Redesigning a two-helix minibinder against a fungal lectin domain

The target was a Ricin B lectin domain-containing protein from the mushroom Mycena.

Target sequence: MSVPCIPTGSFLLLDFLGRCLTVNITGGSVFSPVIAAQCTTLPQQTWSLQPVNHGAILVSGLSQGAGETVLLAEGSNEQAITSGNTGFGFNITCLPVGAHSVTLVDNLIGTEITLTSSQEGQSETAQVIFEPLNGSFEQIWTIVDLD

Starting binder, a minibinder of 70 residues: MALNEKEYREKEAEAKKELKEIFRSIEEDVKSKKISPEEGKELFIEGLDKFAENAKARLKLLIKYKKENQ

Predicted complex (target, then binder):
């Protein structure tokens, strides 16, 4: 019996090493780097989905009623960042094995750039970038539903 | 039962260590051809799913602690 992998409500996204997708606030919530960091359940690690025509926008828990902070893919091999504008959504693909494991592919025509974590270096934090879909463990994210 | 922040971080660290050991074991089994790359990928995903279920449980206990100590 399979369990639906599509998140409802608020959730965390854990990379292949158990780190949380996190807005790294350095001056404001928009155009901030998005990284993998130790999970804390703070709003900068909380996400929700807003459906759009071909996928969903990932909305950060940092969003306020007057403005949204969303995940943005700028291009291949570029660091993940936040935006104040709703851009293209992401296709969230459930993996055929596992109940909560997904890939997040940018919804641009002609590109398949995918949310990608990196190996652990000397610290508990890591850059998150968009790379071509390649089937690596760095591109597997696990949803932890908070509801 | 609830988990305070220190207990939560200790259990999280234990779970992450266990996950890394599981992944290393799967990598060795694929490298030595005890299992196929496809079987290895399936086991990685299953390990991540089990880790996520346990992480969800720990997070719920931490949230309960924070509510009880507001």
């Amino acid at each position: 019996m399979s369990v639906p992998c599509i998140p409802t409500g608020s959730f965390l996204l854990l990379d292949f090493l158990g780190r949380c997708l996190t807005v790294n606030i350095t001056g404001g919530s928009v155009f901030s780097p998005v990284i993998a960091a130790q999970c804390t359940t703070l709003p900068q690690q909380t996400w929700s989905l807003q459906p759009v025509n071909h996928g969903a926008i990932l909305v950060s828990g940092l969003s306020q009623g007057a403005g949204e902070t969303v995940l943005l893919a700028e291009g291949s091999n570029e660091q993940a960042i936040t935006s104040g504008n709703t851009g293209f959504g992401f296709n969230i693909t459930c993996l055929p094995v596992g109940a909560h494991s997904v890939t997040l592919v940018d919804n641009l025509i002609g590109t398949e750039i995918t949310l990608t974590s990196s190996q652990e270096g000397q610290s508990e934090t890591a850059q998150v970038i968009f790379e071509p879909l390649n089937g690596s463990f760095e591109q597997i994210w696990t949803i932890v539903d908070l509801d | 039962m609830a988990l305070n922040e220190k207990e939560y971080r200790e259990k999280e660290a234990e779970a992450k260590k266990e996950l890394k050991e599981i992944f290393r074991s799967i990598e060795e089994d694929v490298k030595s051809k005890k299992i196929s790359p496809e079987e290895g990928k399936e086991l990685f995903i299953e390990g991540l799913d089990k880790f996520a279920e346990n992480a969800k449980a720990r997070l719920k206990l931490l949230i309960k602690y924070k509510k009880e100590n507001q």

The structures and binding effects described here are plausible, but all of them were computed and none was measured.

Trial 1 made the substitution Ala55Leu in the binder's second helix. In the starting design, Ala55 did little more than brush the target's Leu14. The change was expected to help greatly, so it was carried forward and became the parent sequence. Leu55 rested against Leu14 and Cys39 of the target. Elsewhere, the binder's Tyr8 gained a hydrogen bond to the backbone of Cys39, while Leu48, Ala52 and Leu59 each gave up a contact. The likely reason is size: leucine offers much more greasy surface than alanine beside a greasy neighbor.

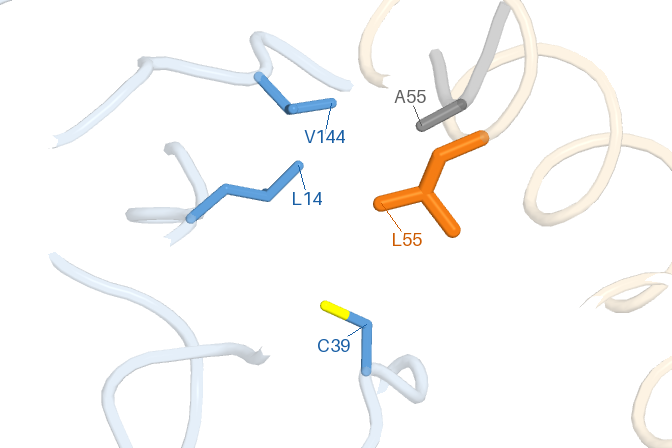
Close-up of Ala55Leu, with the old side chain in gray, the new one in orange and the target's Leu14, Cys39 and Val144 in blue. In every panel, a dashed line is a polar contact in that particular model; some don't hold up in repeat predictions, and the text doesn't count them.

Trial 2 turned to the first helix with Phe23Arg. Phe23 lay against two aromatic residues of the target, Phe16 and Phe137. The substitution was expected to make little difference, and the parent sequence stayed as it was. Arg23 still reached Phe16 and Phe137 and added Leu17, although the binder's Asp49 lost its hydrogen bond to Ser101. Arginine's long side chain has a greasy stretch before its charge, which may be how it stood in for the lost ring.

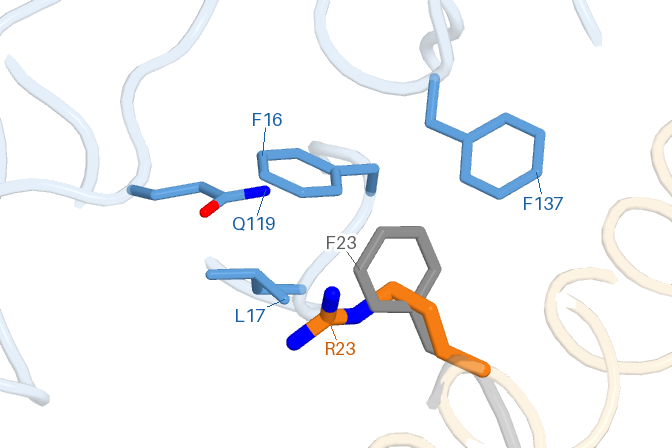
Close-up of Phe23Arg with the target's Phe16, Leu17, Gln119 and Phe137.

Trial 3 was Lys56Trp, in the second helix. Lys56 rested on the target's Val144 and made a hydrogen bond to the backbone of Asp145. This one was expected to hurt badly, and it was not kept. The model could not place Trp56 with any confidence, so there were no new contacts to read. Tryptophan is bulky and uncharged, and what was lost was probably a positive charge close to the target's acidic Asp145 and Asp147.

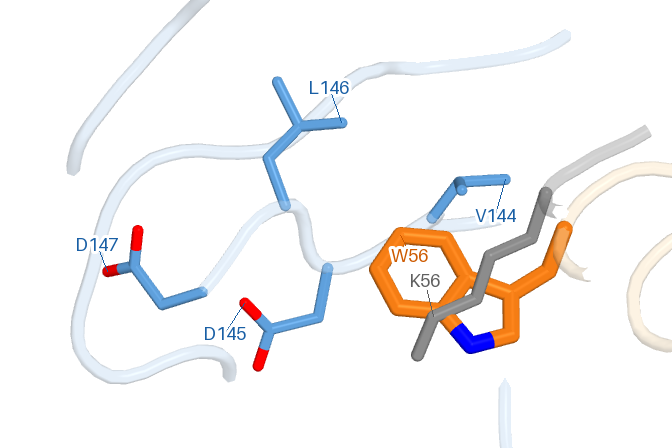
Close-up of Lys56Trp with the target's Val144, Asp145, Leu146 and Asp147.

Trial 4 paired two substitutions one turn apart in the first helix, Lys16Trp + Leu19Thr. Lys16 had only light contact with the target's Leu17, Gly18, Arg19 and Gln38, while Leu19 sat firmly against Leu17. Together they were expected to hurt badly, and the parent sequence was retained. Yet Trp16 lay on Arg19 and hydrogen-bonded to the backbone of Leu17, Thr19 still touched Leu17, and the binder's Lys20 gained a hydrogen bond to the backbone of Gly121. The contacts do not explain so poor a forecast, and the pair cannot be separated here.

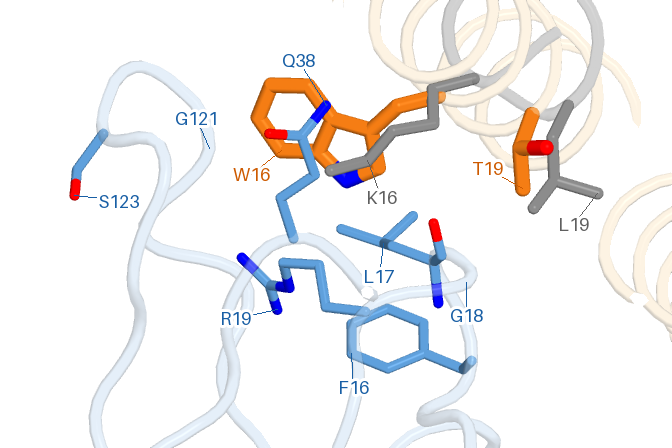
Close-up of Lys16Trp + Leu19Thr with the target's Phe16, Leu17, Gly18, Arg19, Gln38, Gly121 and Ser123.

Trial 5 put a proline in the middle of the second helix, Ala52Pro. Ala52 was a small residue in loose contact with the target's Leu14, Thr142 and Val144. The substitution was expected to hurt badly, and it went no further. No trustworthy position emerged for Pro52. Proline lacks the backbone hydrogen that a helix uses to hold itself together, so the damage probably came from a disturbed helix more than from the modest contacts at this site.

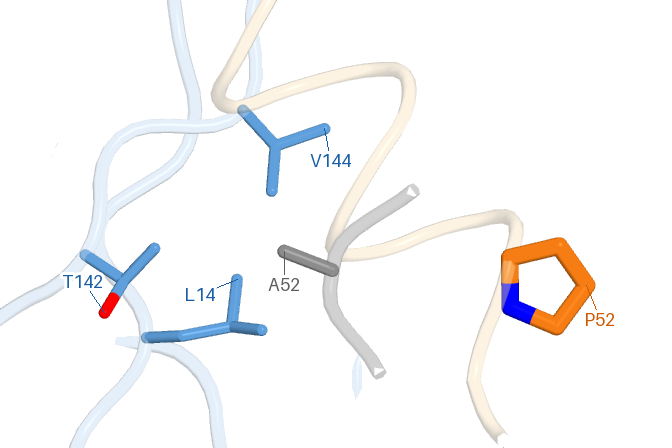
Close-up of Ala52Pro, with the variant laid onto the earlier design's pose, and the target's Leu14, Thr142 and Val144.

Trial 6 went back to position 56 with Lys56Asn. As before, the parent's Lys56 touched Val144 and hydrogen-bonded to the backbone of Asp145. Asparagine was also expected to hurt badly, and the lysine stayed. The modelled position of Asn56 was too uncertain to interpret. Asparagine is polar but shorter than lysine and uncharged. Since tryptophan and asparagine differ so much in size yet both lack the charge, the charge is the likelier explanation.

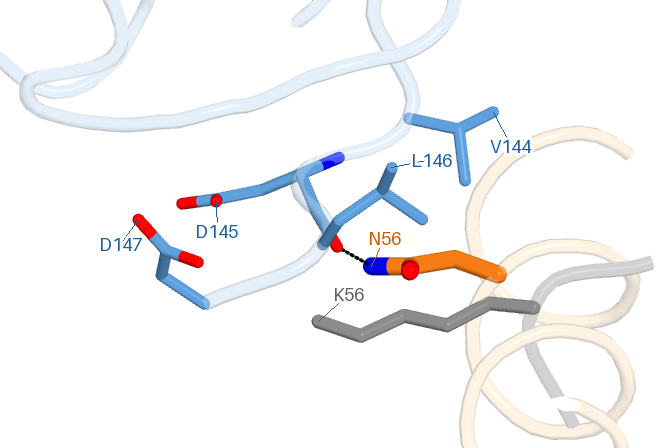
Close-up of Lys56Asn with the target's Val144, Asp145, Leu146 and Asp147.

Trial 7 tested Ile45Pro, nearer the start of the second helix. Ile45 was a greasy side chain settled against the target's Val97 and Ile140. The prediction was again that the change would hurt badly, and the parent sequence was unchanged. Pro45 kept no more than a faint touch on Val97, and the contact with Ile140 was gone. As at position 52, a proline inside a helix was probably the main trouble.

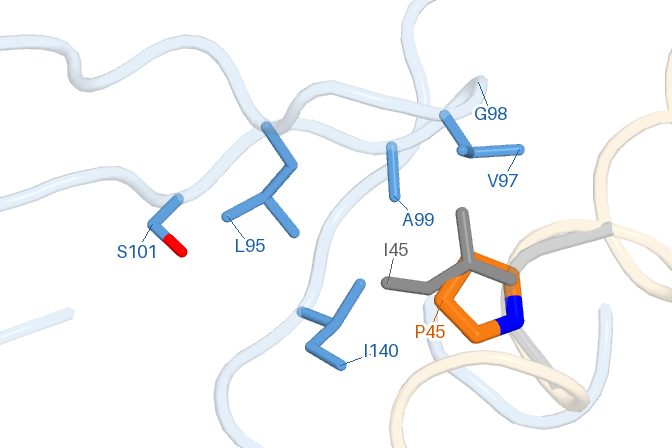
Close-up of Ile45Pro with the target's Leu95, Val97, Gly98, Ala99, Ser101 and Ile140.

Trial 8 was a quiet swap late in the second helix, Ile63Leu. Ile63 rested on the target's Thr41. The effect was expected to be negligible, and the isoleucine was kept. Leu63 rested on Thr41 too, though Asp49 of the binder lost its hydrogen bond to Ser101. Isoleucine and leucine are equally large and equally greasy, which probably accounts for the even result.

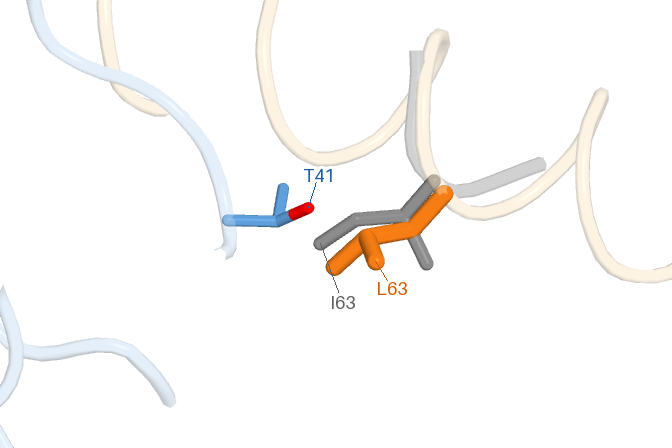
Close-up of Ile63Leu with the target's Thr41.

Trial 9 revisited position 55, this time with Leu55Arg. The leucine brought in by the first trial was lying against the target's Leu14 and Cys39. Arginine was expected to hurt badly, and Leu55 remained. The model gave no dependable placement for Arg55. The likely reason is that a charged side chain is a poor replacement for a greasy one beside Leu14. Alanine had been the weaker choice here as well, which fits a site that wants greasy bulk.

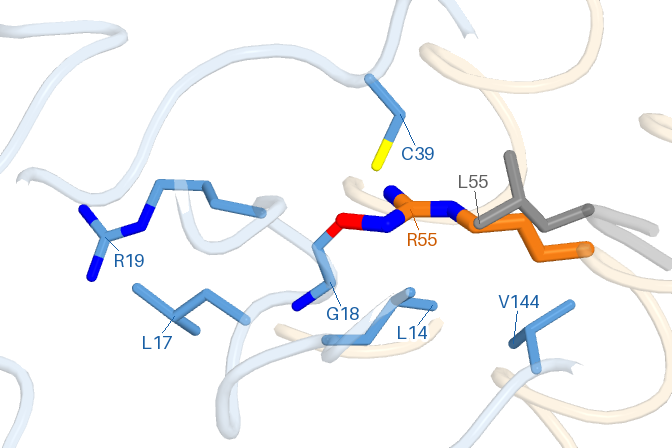
Close-up of Leu55Arg with the target's Leu14, Leu17, Gly18, Arg19, Cys39 and Val144.

Trial 10 combined one substitution from each helix, Phe23Met + Leu48Tyr. Phe23 touched the target's Phe16 and Phe137, and Leu48 touched Thr142. The double change was expected to hurt badly, so neither part was adopted. Neither Met23 nor Tyr48 could be positioned reliably. Position 23 had accepted arginine in the second trial, but that does not clear methionine, and this result alone cannot say which substitution did the harm.

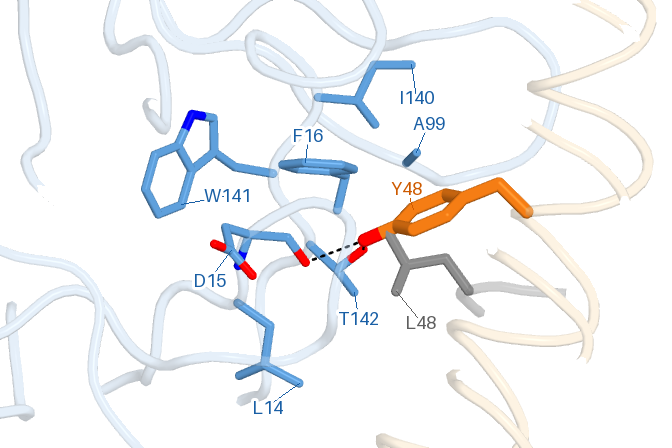
Close-up of Leu48Tyr, from the pair Phe23Met + Leu48Tyr, with the target's Leu14, Asp15, Phe16, Ala99, Ile140, Trp141 and Thr142.

Trial 11 shortened an acidic side chain in the first helix, Glu12Asp. Glu12 was barely in reach of the target's Gly18 and Gln38. The substitution was expected to help, by a clear margin, and the version with Asp12 became the new parent sequence. Asp12 made a hydrogen bond to Gln38. Against that, Leu48 let go of Thr142 and Asp49 lost its bond to Ser101. The charge was the same before and after, so the gain may have come from the shorter side chain suiting Gln38 better.

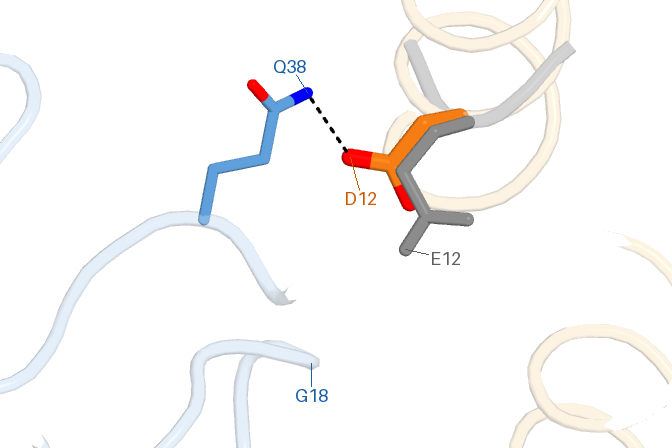
Close-up of Glu12Asp with the target's Gly18 and Gln38.

Trial 12 joined a change at the very start of the chain to one late in the second helix, Met1His + Leu62Trp. Neither Met1 nor Leu62 had a lasting contact with the target. The pair was expected to help, again clearly, and both substitutions were carried into the parent sequence. Trp62 lay against the target's Thr40, and the binder's Lys66 gained a hydrogen bond to Thr41. His1 still touched nothing steadily. Tryptophan's large surface probably mattered, though the two changes were never tested apart.

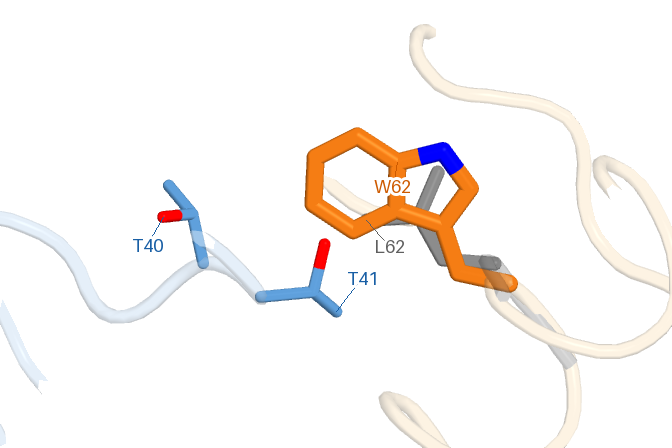
Close-up of Leu62Trp, from the pair Met1His + Leu62Trp, with the target's Thr40 and Thr41.

Trial 13 changed two positions in the second helix, Glu42Lys + Leu48Met. Glu42 rested on the target's Val97, and Leu48 on Phe16. Little change was expected, and the parent sequence stood. Lys42 kept the contact with Val97, and Met48 held Phe16 while adding Leu14, although Phe23 gave up Gln119. Methionine is greasy like leucine, which may be why position 48 kept its footing.

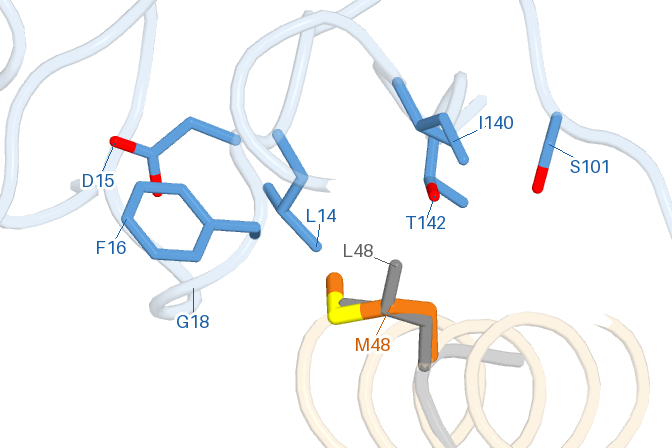
Close-up of Leu48Met, from the pair Glu42Lys + Leu48Met, with the target's Leu14, Asp15, Phe16, Gly18, Ser101, Ile140 and Thr142.

Trial 14 returned to position 45 with Ile45Leu. In the current parent, Ile45 sat against the target's Ala99 and Ile140. The substitution was expected to be close to neutral, and the isoleucine stayed. Leu45 held on to Ile140 and exchanged Ala99 for Val97, while the binder's Lys41 lost its own contact with Ile140. Another greasy side chain of the same size seems to have served about as well.

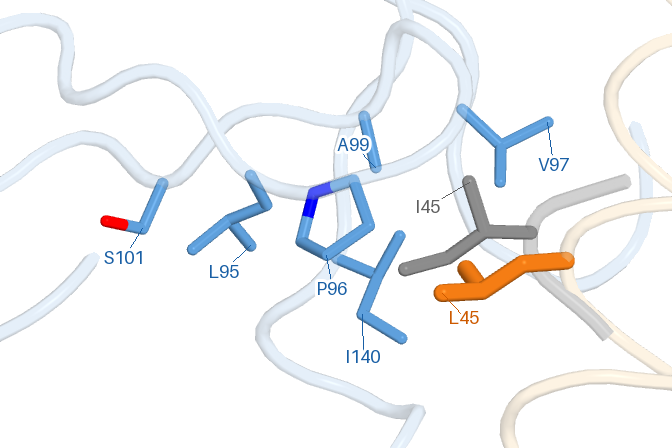
Close-up of Ile45Leu with the target's Leu95, Pro96, Val97, Ala99, Ser101 and Ile140.

Trial 15 altered both ends of the second helix with Glu42Ser + Lys66Leu. Glu42 touched the target's Val97, and Lys66 hydrogen-bonded to Thr41. The pair was expected to hurt badly, and it was set aside. Neither Ser42 nor Leu66 kept a steady contact, and the whole binder was modelled in a different pose. Leucine cannot make the hydrogen bond that Lys66 made, but with two changes and a shifted pose, the blame cannot be assigned.

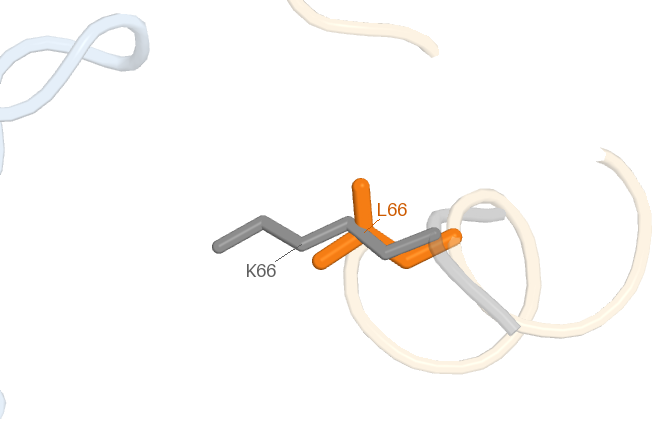
Close-up of Lys66Leu, from the pair Glu42Ser + Lys66Leu, with the old binder laid onto the new pose and no target residue close enough to be drawn.

Trial 16 made one change in each helix, Leu19Arg + Phe44Ile. Leu19 lay on the target's Leu17, and Phe44 on Phe16 and Phe137. The combination was expected to leave binding about where it was, and the parent sequence did not change. Arg19 kept Leu17 and hydrogen-bonded to the backbone of Phe16, while Ile44 kept only Phe137. Elsewhere Glu27 gained a hydrogen bond to Gln119, and Arg9 lost its contact with Gln38. Gains and losses may simply have balanced.

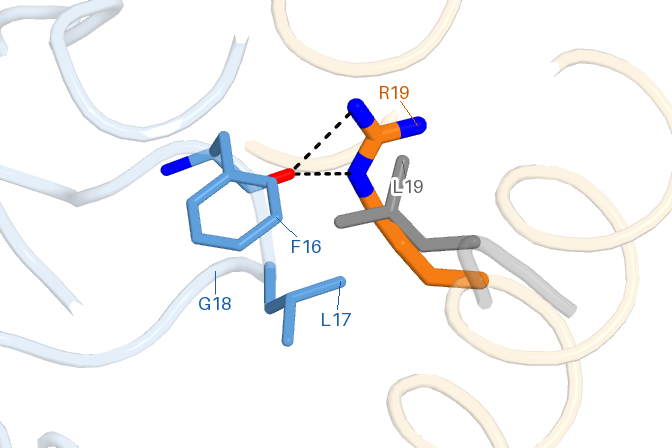
Close-up of Leu19Arg, from the pair Leu19Arg + Phe44Ile, with the target's Phe16, Leu17 and Gly18.

Trial 17 was Lys16Pro, in the first helix. In the current parent, Lys16 formed a salt bridge with the target's Glu124. The substitution was expected to hurt badly, and the lysine was kept. Pro16 had no position the model could vouch for. Proline carries no charge to pair with Glu124 and also fits poorly inside a helix, and this trial cannot weigh one fault against the other.

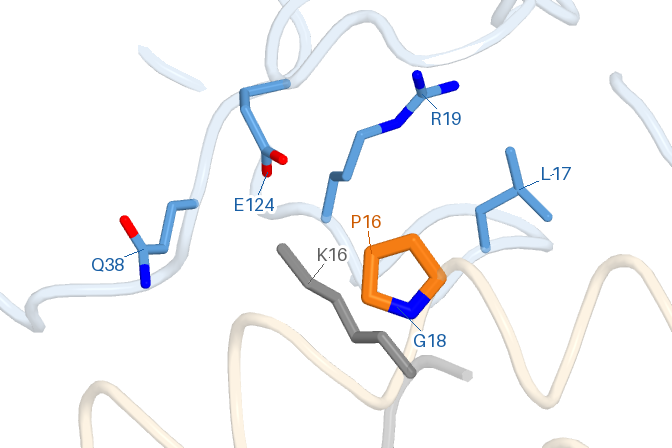
Close-up of Lys16Pro with the target's Leu17, Gly18, Arg19, Gln38 and Glu124.

Trial 18 was Lys60Val, toward the end of the second helix. Lys60 had only a glancing contact with the target's Asp147. The change was expected to matter very little, and the parent sequence was left alone. Val60 had no steady contact with the target. With so little touching before the substitution, there was probably little to lose.

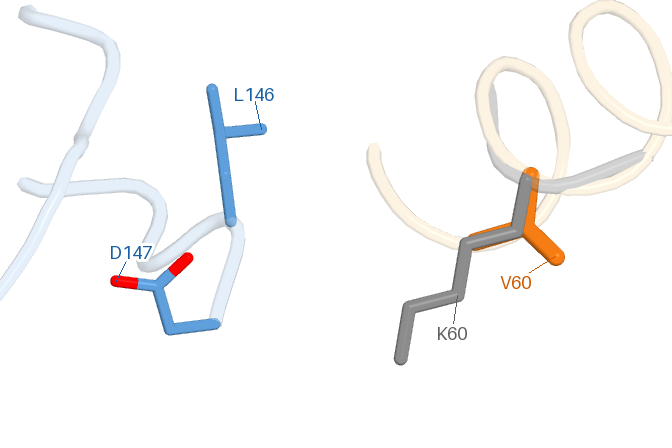
Close-up of Lys60Val with the target's Leu146 and Asp147.

The best design overall was therefore the parent sequence set in Trial 12, which carried Met1His, Glu12Asp, Ala55Leu and Leu62Trp. It was expected to bind far better than the starting design.

Final binder sequence: HALNEKEYREKDAEAKKELKEIFRSIEEDVKSKKISPEEGKELFIEGLDKFAENLKARLKLWIKYKKENQ

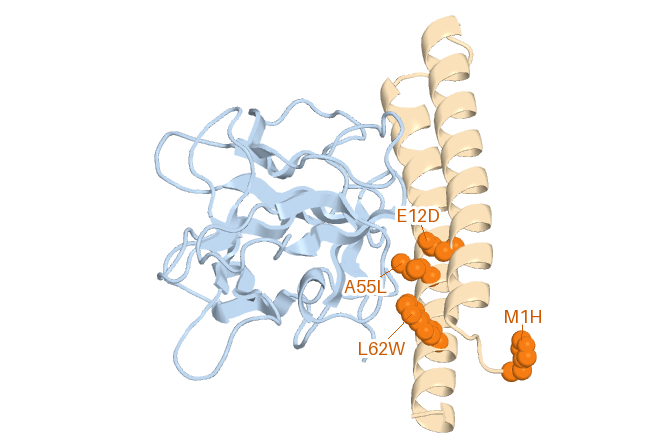
The whole final complex, with the target in pale blue, the binder in pale orange and the side chains that differ from the start shown as orange spheres.

What, then, did this target want from a binder, as far as the predictions go? They favored greasy bulk at position 55, facing the target's Leu14 and Cys39, where leucine was preferred to both alanine and arginine. They favored lysine at position 56, beside Val144, Asp145 and Asp147, since neither tryptophan nor asparagine could replace it. Position 45 accepted isoleucine or leucine against the patch around Val97, Ala99 and Ile140.

On the first helix, the predictions favored aspartate at position 12, near Gln38. They also favored keeping Lys16, near Glu124, though one of its two replacements was a proline and the other came with a second change. Tryptophan at position 62, over Thr40, looked useful, with the reservation that it arrived alongside Met1His.

Some positions were more forgiving. Position 23 took arginine in place of phenylalanine, and position 63 took leucine in place of isoleucine. Position 60 hardly seemed to matter. Methionine at 48 and arginine at 19 were tolerated, each as part of a pair.

The clearest thing to avoid was proline within either helix, which was expected to hurt badly at positions 16, 45 and 52. Next came a charge at position 55 and the loss of the charge at 56. More doubtful were Phe23Met with Leu48Tyr, Lys16Trp with Leu19Thr, and Glu42Ser with Lys66Leu: each pair was predicted to do badly, but the partner responsible was never singled out.